The target is the Regulator of ribonuclease activity B domain-containing protein from Sphaerotilaceae.

Target sequence: MPTPPELLDRLANNDDPDAKVLAQMVELGADLSLPHVPEFAFDAADEAAAMSIAHALAELDFDVRIFGPEVDAPTWQVVAARRMIPDLDALMALSAQFEALAQTHGVVYDGWGAEIVD

Starting binder sequence: MPEKTFVSGRRDGVLLIVKSEDPAVIQKAVRDFFARYRELRAEGLAIEEEREEALRELLKNMPDFKAQDIYFYQ

Structure prediction before any mutation:
Amino acid sequence: MPTPPELLDRLANNDDPDAKVLAQMVELGADLSLPHVPEFAFDAADEAAAMSIAHALAELDFDVRIFGPEVDAPTWQVVAARRMIPDLDALMALSAQFEALAQTHGVVYDGWGAEIVD
Amino acid sequence: MPEKTFVSGRRDGVLLIVKSEDPAVIQKAVRDFFARYRELRAEGLAIEEEREEALRELLKNMPDFKAQDIYFYQ
């Protein structure tokens, strides 16, 4: 089933960061009526902060991965993933929730990405 | 393995597109891109074109990314 026309209209000329990712996904062939697996990324300065946000994300039933520092990525990264229909309103609500959650845990919410599903 | 396309975005509107057959390559490219982007922001590079040039240079030097299509929106 193709991406609904009403959603395409909402994505057109929309400067919202979540809308921009979705619009680019559509331009590259995504069918947004299909489940995708968005990966939400958080940047943490130390292990304690990374574990703190990871625990909170796991309690919200996300699949969580934690990546320790590397030479080319010197901070901690926490990635939360969930299989979902990538609805604009749902993603905007999650982004708002994650910005607030990141602030509570002293980390930065970086944004999200997803593999194209068509 | 078929080539996969991963689209990732920052909250300021910057987008990265990664195309690879290998999910591990995609994961590393996205992580390294965000890490470098964060460094450039912290270094105070004020003009968008300098940041874009530094990020494109990063992507040219990564294995398996020299043929990737990259979009940046701000």
């Amino acid at each position: 089933m193709p991406t609904p026309p009403e959603l395409l209209d909402r994505l057109a000329n929309n400067d919202d960061p979540d809308a921009k990712v979705l619009a680019q996904m559509v331009e590259l062939g995504a069918d947004l009526s299909l489940p995708h697996v968005p990966e939400f990324a958080f940047d943490a300065a130390d292990e304690a902060a990374a574990m703190s946000i990871a625990h909170a994300l796991a309690e919200l039933d996300f699949d969580v991965r934690i990546f320790g520092p590397e030479v080319d990525a010197p901070t901690w990264q926490v990635v939360a993933a969930r299989r979902m229909i990538p609805d604009l309103d749902a993603l905007m609500a999650l982004s708002a929730q994650f910005e607030a959650l990141a602030q509570t845990h002293g980390v930065v919410y970086d944004g999200w990405g997803a593999e194209i599903v068509d | 393995m078929p080539e996969k396309t991963f689209v990732s975005g920052r909250r300021d509107g910057v987008l990265l597109i990664v195309k690879s057959e290998d999910p591990a390559v995609i994961q590393k490219a996205v992580r390294d891109f965000f890490a470098r982007y964060r460094e450039l922001r912290a270094e105070g590079l004020a003009i968008e074109e300098e940041r874009e040039e530094a990020l494109r240079e990063l992507l040219k030097n990564m294995p398996d990314f020299k043929a990737q299509d990259i979009y940046f929106y701000q």

All structures and binding effects here come from computation rather than measurement.

## Variant 1

Q: How does p.Leu15Pro/p.Asp69Val affect the starting binder?

A: It is predicted to be severely damaging, so the start remains the incumbent, the best design so far. Pro15 keeps Leu15's contacts with target Val21 and Gln24 and adds Lys20, while binder position 69 has no lasting contact either way. Proline lacks a backbone NH and may disrupt the second strand, but either mutation could be responsible.

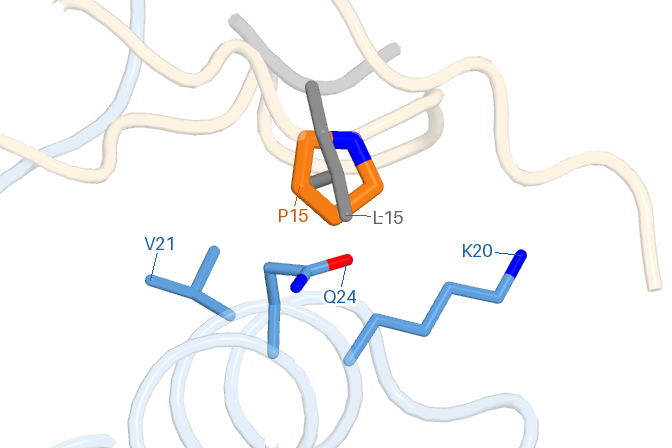
The p.Leu15Pro site, with the old side chain gray, the new one orange, and target Lys20, Val21 and Gln24 blue. The close-ups each come from a single predicted structure, whose polar contacts are dashed; the description keeps to bonds found in a majority of the models.

## Variant 2

Q: What follows from p.Leu15Phe/p.Arg31Ala?

A: The variant ranks lower and is dropped. Phe15 adds contact with target Lys20. In the first helix, Ala31 only grazes target Gln77, giving up arginine's salt bridge to Glu70 and hydrogen bonds to the backbones of Phe67, Gly68 and Thr75. The cost could come from those losses or from the bulkier ring at binder position 15.

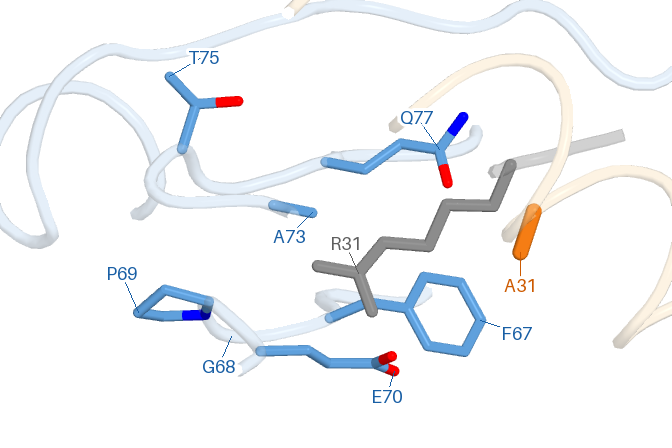
The p.Arg31Ala site beside target Phe67, Glu70, Thr75 and Gln77.

## Variant 3

Q: How does p.Arg10Asn/p.Gln27Ala fare?

A: It is predicted to be advantageous and becomes the incumbent. In the first strand, Arg10's salt bridge with target Asp110 gives way to glancing contacts from Asn10. Binder positions 27 and 31 both stop packing against target Phe67. These losses do not explain the gain, and neither mutation can be credited alone.

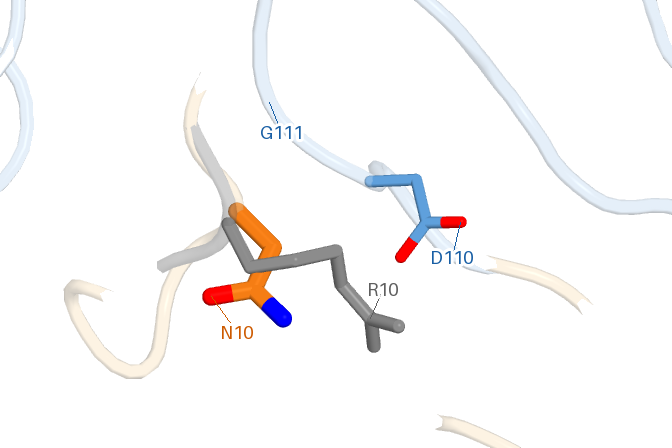
The p.Arg10Asn site near target Asp110 and Gly111.

## Variant 4

Q: What does p.Phe72Ala do?

A: It is predicted to be tolerated, leaving the incumbent in place. Neither residue at this binder loop position holds a steady contact with the target, which may be why the ring is dispensable.

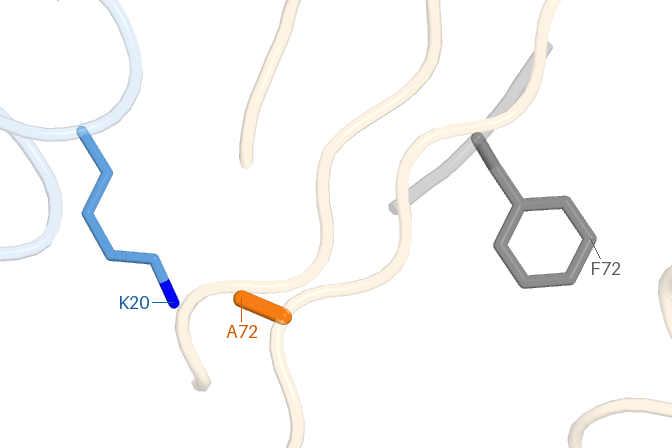
The p.Phe72Ala site near target Lys20, with the old binder overlaid on the new pose.

## Variant 5

Q: Where does p.Glu50Ala rank?

A: It ranks higher and is carried forward. Position 50, in the binder's second helix, has no lasting target contact before or after, so contacts offer no explanation. Alanine's preference for helices might help, as might removing a negative charge from the partner of an acidic target.

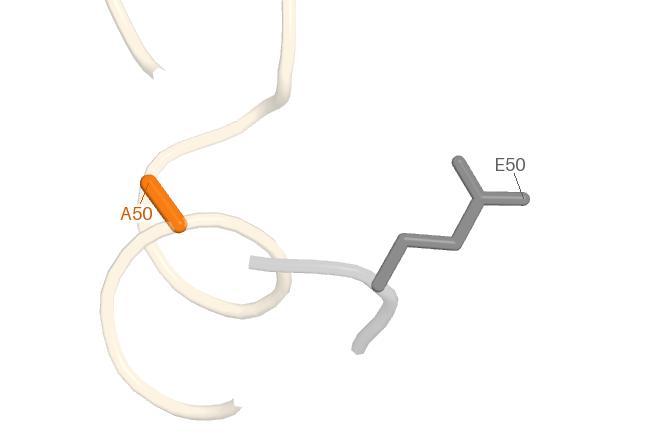
The p.Glu50Ala site, with the old binder overlaid on the new pose and no target residue close enough to draw.

## Variant 6

Q: What is the effect of p.Asp32Tyr?

A: The ranking holds about level, and the incumbent stays. Asp32, in the first helix, lies near the like charges of target Glu70 and Asp72. Tyrosine instead hydrogen-bonds to Glu70 and rests against Asp72 and Ala73. Binder Lys28 loses its salt bridge to target Asp72, possibly offsetting any benefit.

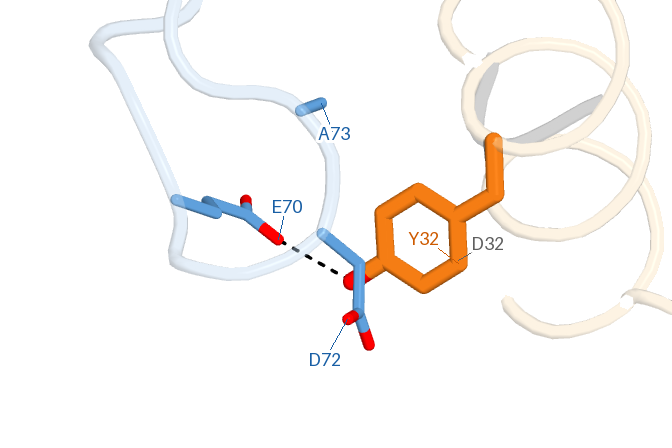
The p.Asp32Tyr site facing target Glu70, Asp72 and Ala73.

## Variant 7

Q: How does p.Lys4Gln/p.Asp32Thr compare with the incumbent?

A: The pair is predicted to be tolerated but is not kept. Gln4, in the first strand, still lies against target Glu115 without lysine's salt bridge. Thr32 touches target Asp72 without aspartate's repulsion, and binder Tyr73 gains contact with target Gln24. These effects may cancel, or each may be small.

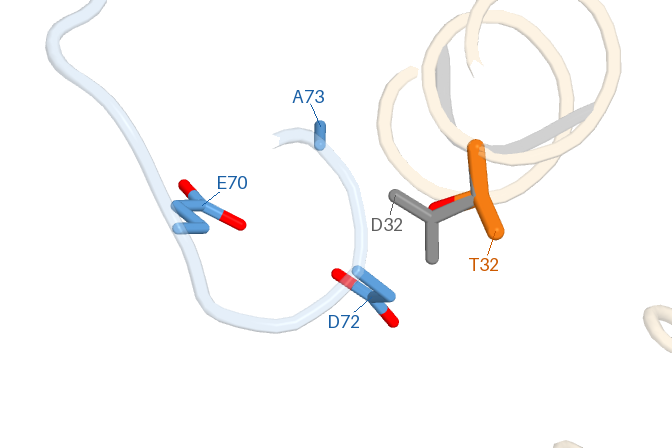
The p.Asp32Thr site beside target Glu70, Asp72 and Ala73.

## Variant 8

Q: What happens with p.Lys4Asn/p.Asn10Phe?

A: It is predicted to be damaging and is set aside. Asn4 forfeits the salt bridge to target Glu115, while Phe10 settles against target Asp110 and binder Arg38 loses its packing there. Since losing the same bridge is tolerated in variant 7, an aromatic ring beside a carboxylate is a plausible, unproven cause.

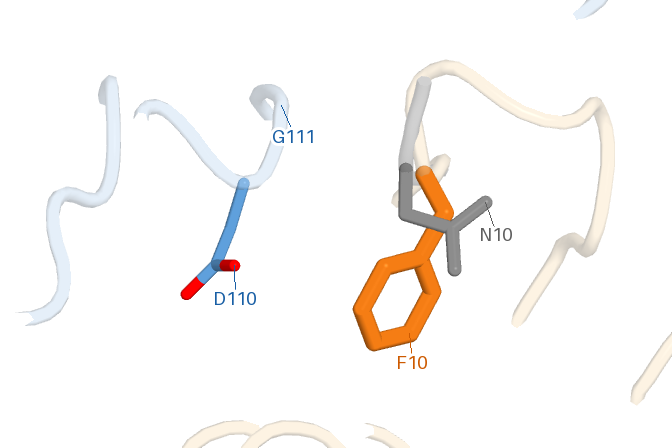
The p.Asn10Phe site next to target Asp110 and Gly111.

## Variant 9

Q: Where does p.Ser8Ala/p.Arg31Leu land?

A: It ranks alongside the incumbent, which is retained. Either residue at binder position 8 merely brushes target Val21, Trp112 and Gly113. Leu31 trades arginine's hydrogen bonds and salt bridge for packing against target Phe67 and Gln77, suggesting that those polar links are replaceable.

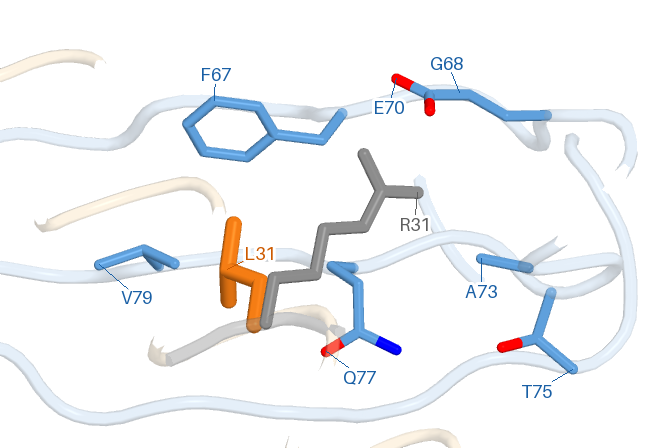
The p.Arg31Leu site among target Phe67, Glu70, Gln77 and Val79.

## Variant 10

Q: What comes of p.Phe6Tyr/p.Asn61Tyr?

A: The pair is predicted to be tolerated, without displacing the incumbent. Tyr6 keeps the ring's packing along target Gly113, Ala114 and Glu115 and adds hydrogen bonds to Glu39 and the Gly113 backbone. Tyr61, in the second helix, makes fuller contact with target Asp72. The new hydrogen bonds may only repay the cost of shedding water.

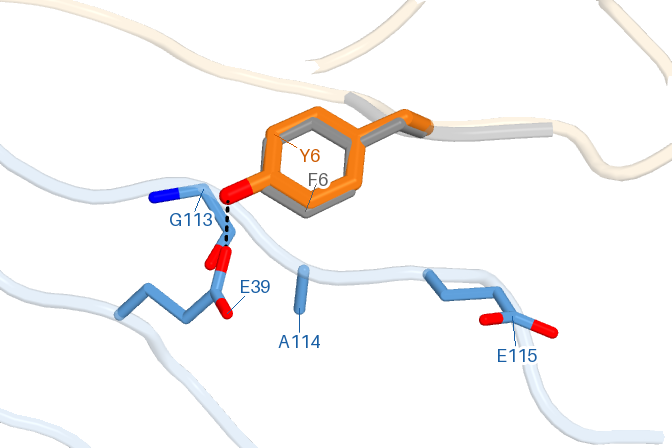
The p.Phe6Tyr site with target Glu39, Gly113, Ala114 and Glu115.

## Variant 11

Q: How does the binder respond to p.Val7Leu/p.Asn10Lys?

A: The variant ranks far lower and is discarded. Val7 nestles against target Gln24, Met25 and Ile116; leucine loses Ile116 and reaches Val21 and Leu28, keeping the backbone hydrogen bond to Ala114. Lys10 forms a salt bridge with target Asp110, while binder Leu15, Ile17 and Arg38 lose some packing. Longer side chains may fit poorly along this strand, though their effects cannot be separated.

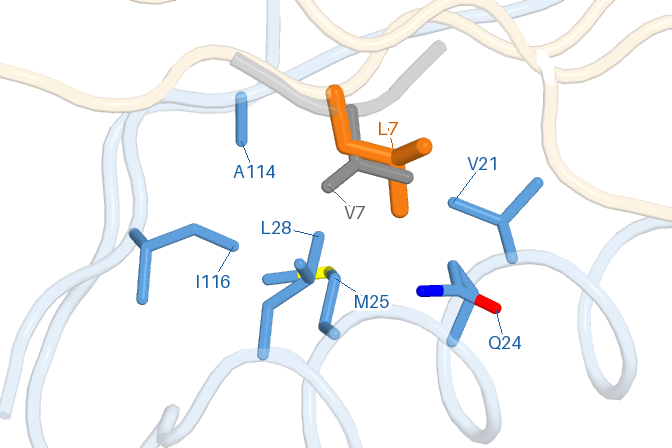
The p.Val7Leu site among target Val21, Gln24, Met25, Leu28 and Ile116.

## Variant 12

Q: What does p.Gln74Asp do to the ranking?

A: It leaves the ranking essentially unchanged and is not adopted. The binder's last residue has no persistent target contact as either amide or acid, consistent with a minor role.

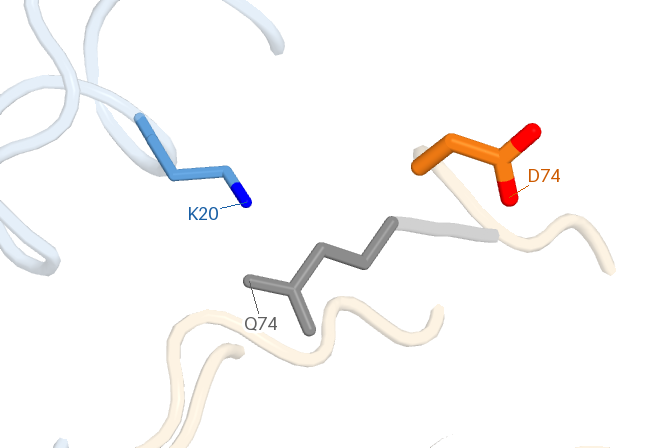
The p.Gln74Asp site shown with target Lys20.

## Variant 13

Q: How does p.Gln68Glu/p.Phe72Pro perform?

A: It is predicted to be tolerated, and the incumbent stands. Position 68, in the binder's third strand, remains without a steady target partner. Pro72 gains contact with target Lys20, with no evident benefit to the pair.

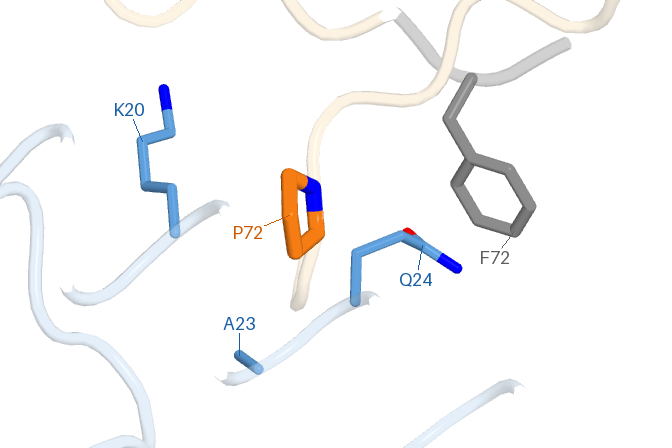
The p.Phe72Pro site near target Lys20, Ala23 and Gln24, with the old binder overlaid on the new pose.

## Variant 14

Q: What is the outcome of p.Asn10Asp/p.Phe72Ala?

A: It ranks about even and is not carried forward. Like asparagine, Asp10 only skims target Pro17, Asp110 and Gly111, perhaps too lightly for its charge to matter. Ala72 has no lasting contact, although neighboring binder Tyr73 gains a hydrogen bond to target Gln24.

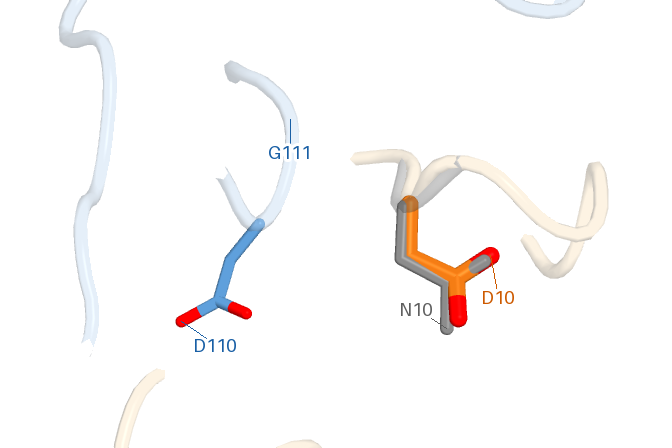
The p.Asn10Asp site beside target Asp110 and Gly111.

## Variant 15

Q: How does p.Ala35Leu fare?

A: It is predicted to be tolerated, and the incumbent is unchanged. Both side chains reach from the first helix to target Ala73, so the extra bulk finds no new partner. Nearby, binder Arg38 shifts its packing from target Asp110 to Val108.

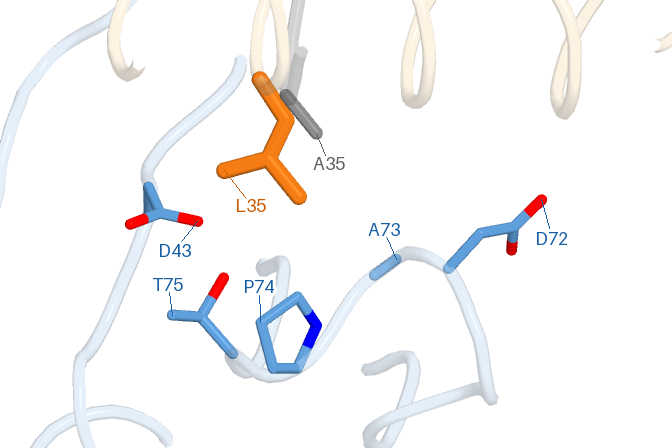
The p.Ala35Leu site near target Asp43, Ala73 and Pro74.

## Variant 16

Q: What follows from p.Phe65Val/p.Phe72Ala?

A: The pair is predicted to be advantageous and becomes the incumbent. Binder loop position 65 has no steady target contact either way, but Ala72 now meets target Lys20. Binder Ile70 reaches target Gln24, and binder Tyr73 hydrogen-bonds to the backbone of target Asp15, while binder Arg11 and Leu15 shed some contacts. Because p.Phe72Ala alone makes little difference in variant 4, p.Phe65Val or the combination may help the binder's tail settle.

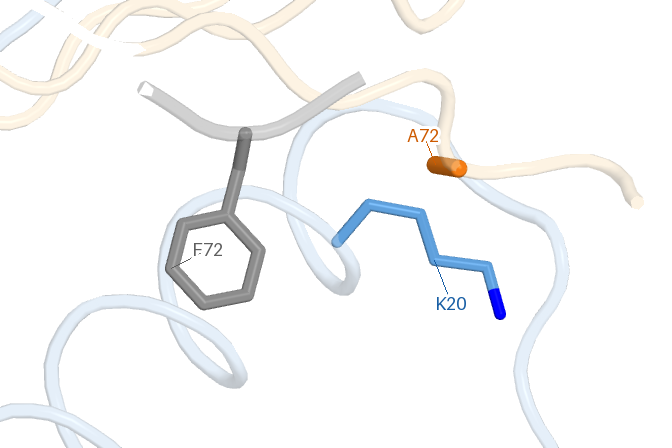
The p.Phe72Ala site beside target Lys20, with the old binder overlaid on the new pose.

## Variant 17

Q: Where does p.Arg31Thr rank?

A: It ranks roughly level with the incumbent, which stays. Threonine replaces arginine's broad network, including the salt bridge to target Glu70, with packing and a hydrogen bond at Gln77. Binder Arg11 also regains a hydrogen bond to target Ser95. Again, a well-connected arginine appears replaceable.

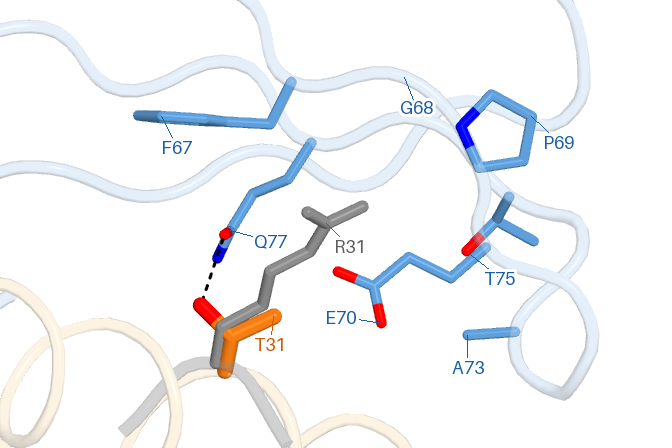
The p.Arg31Thr site facing target Phe67, Glu70, Thr75 and Gln77.

## Variant 18

Q: What happens with p.Leu15Tyr/p.Asp32Arg?

A: It is predicted to be damaging and is not kept. Tyr15 contacts target Lys20 instead of Gln24. Arg32 forms a salt bridge with target Asp72, but binder Lys28 loses its own, and binder Ala72 leaves target Lys20. Every variant replacing Leu15 ranks lower, which implicates that position, although each carries a second mutation.

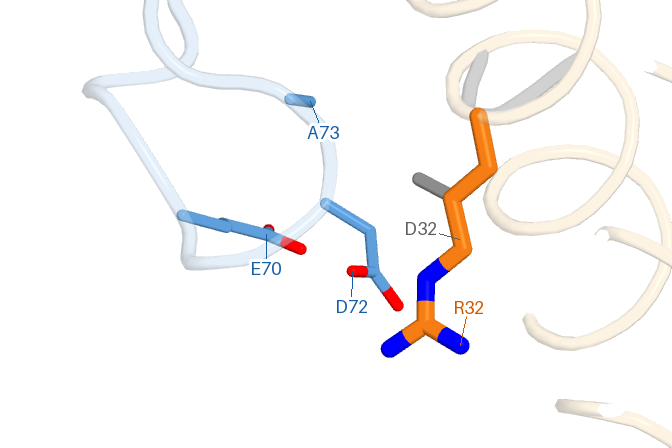
The p.Asp32Arg site opposite target Glu70, Asp72 and Ala73.

## The final design and its lessons

The best design is variant 16, which carries p.Arg10Asn/p.Gln27Ala/p.Glu50Ala/p.Phe65Val/p.Phe72Ala. It ranks far higher than the start, and its interface is predicted with confidence.

Final binder sequence: MPEKTFVSGNRDGVLLIVKSEDPAVIAKAVRDFFARYRELRAEGLAIEEAREEALRELLKNMPDVKAQDIYAYQ

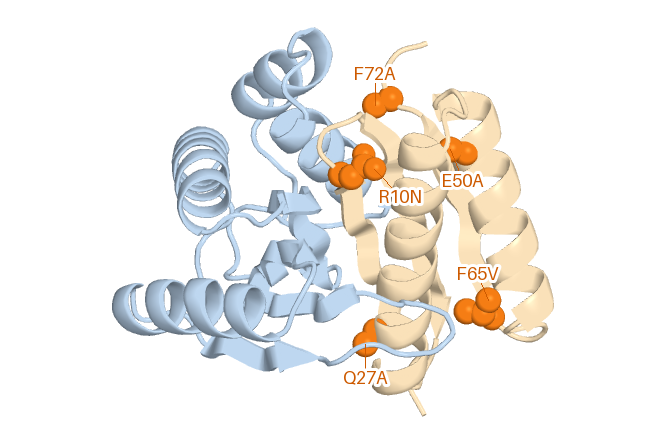
The final complex, with the target pale blue, the binder pale orange, and side chains that differ from the start as orange spheres.

The predictions favor a first strand whose Thr5, Val7 and Gly9 pair backbone to backbone with target Ile116, Ala114 and Trp112. An aromatic ring suits binder position 6, and the aliphatic Val7, Leu15 and Ile17 cover the target helix around Gln24. Basic binder residues meet target acids: Arg11 with Asp18 and Glu99, Lys28 with Asp72, and Arg38 with Asp43 and Asp110, although these residues are never varied. The salt bridges from binder positions 4 and 31 appear optional.

The higher-ranking designs also have a short polar residue at binder position 10, alanine at 27 and 50, and smaller side chains at 65 and 72, with only the gain at 50 isolated. On the evidence of paired mutations, the predictions argue against enlarging Val7, putting proline or an aromatic at 15, or placing a long or bulky residue at 10. An added salt bridge or hydrogen bond does not by itself promise better predicted binding.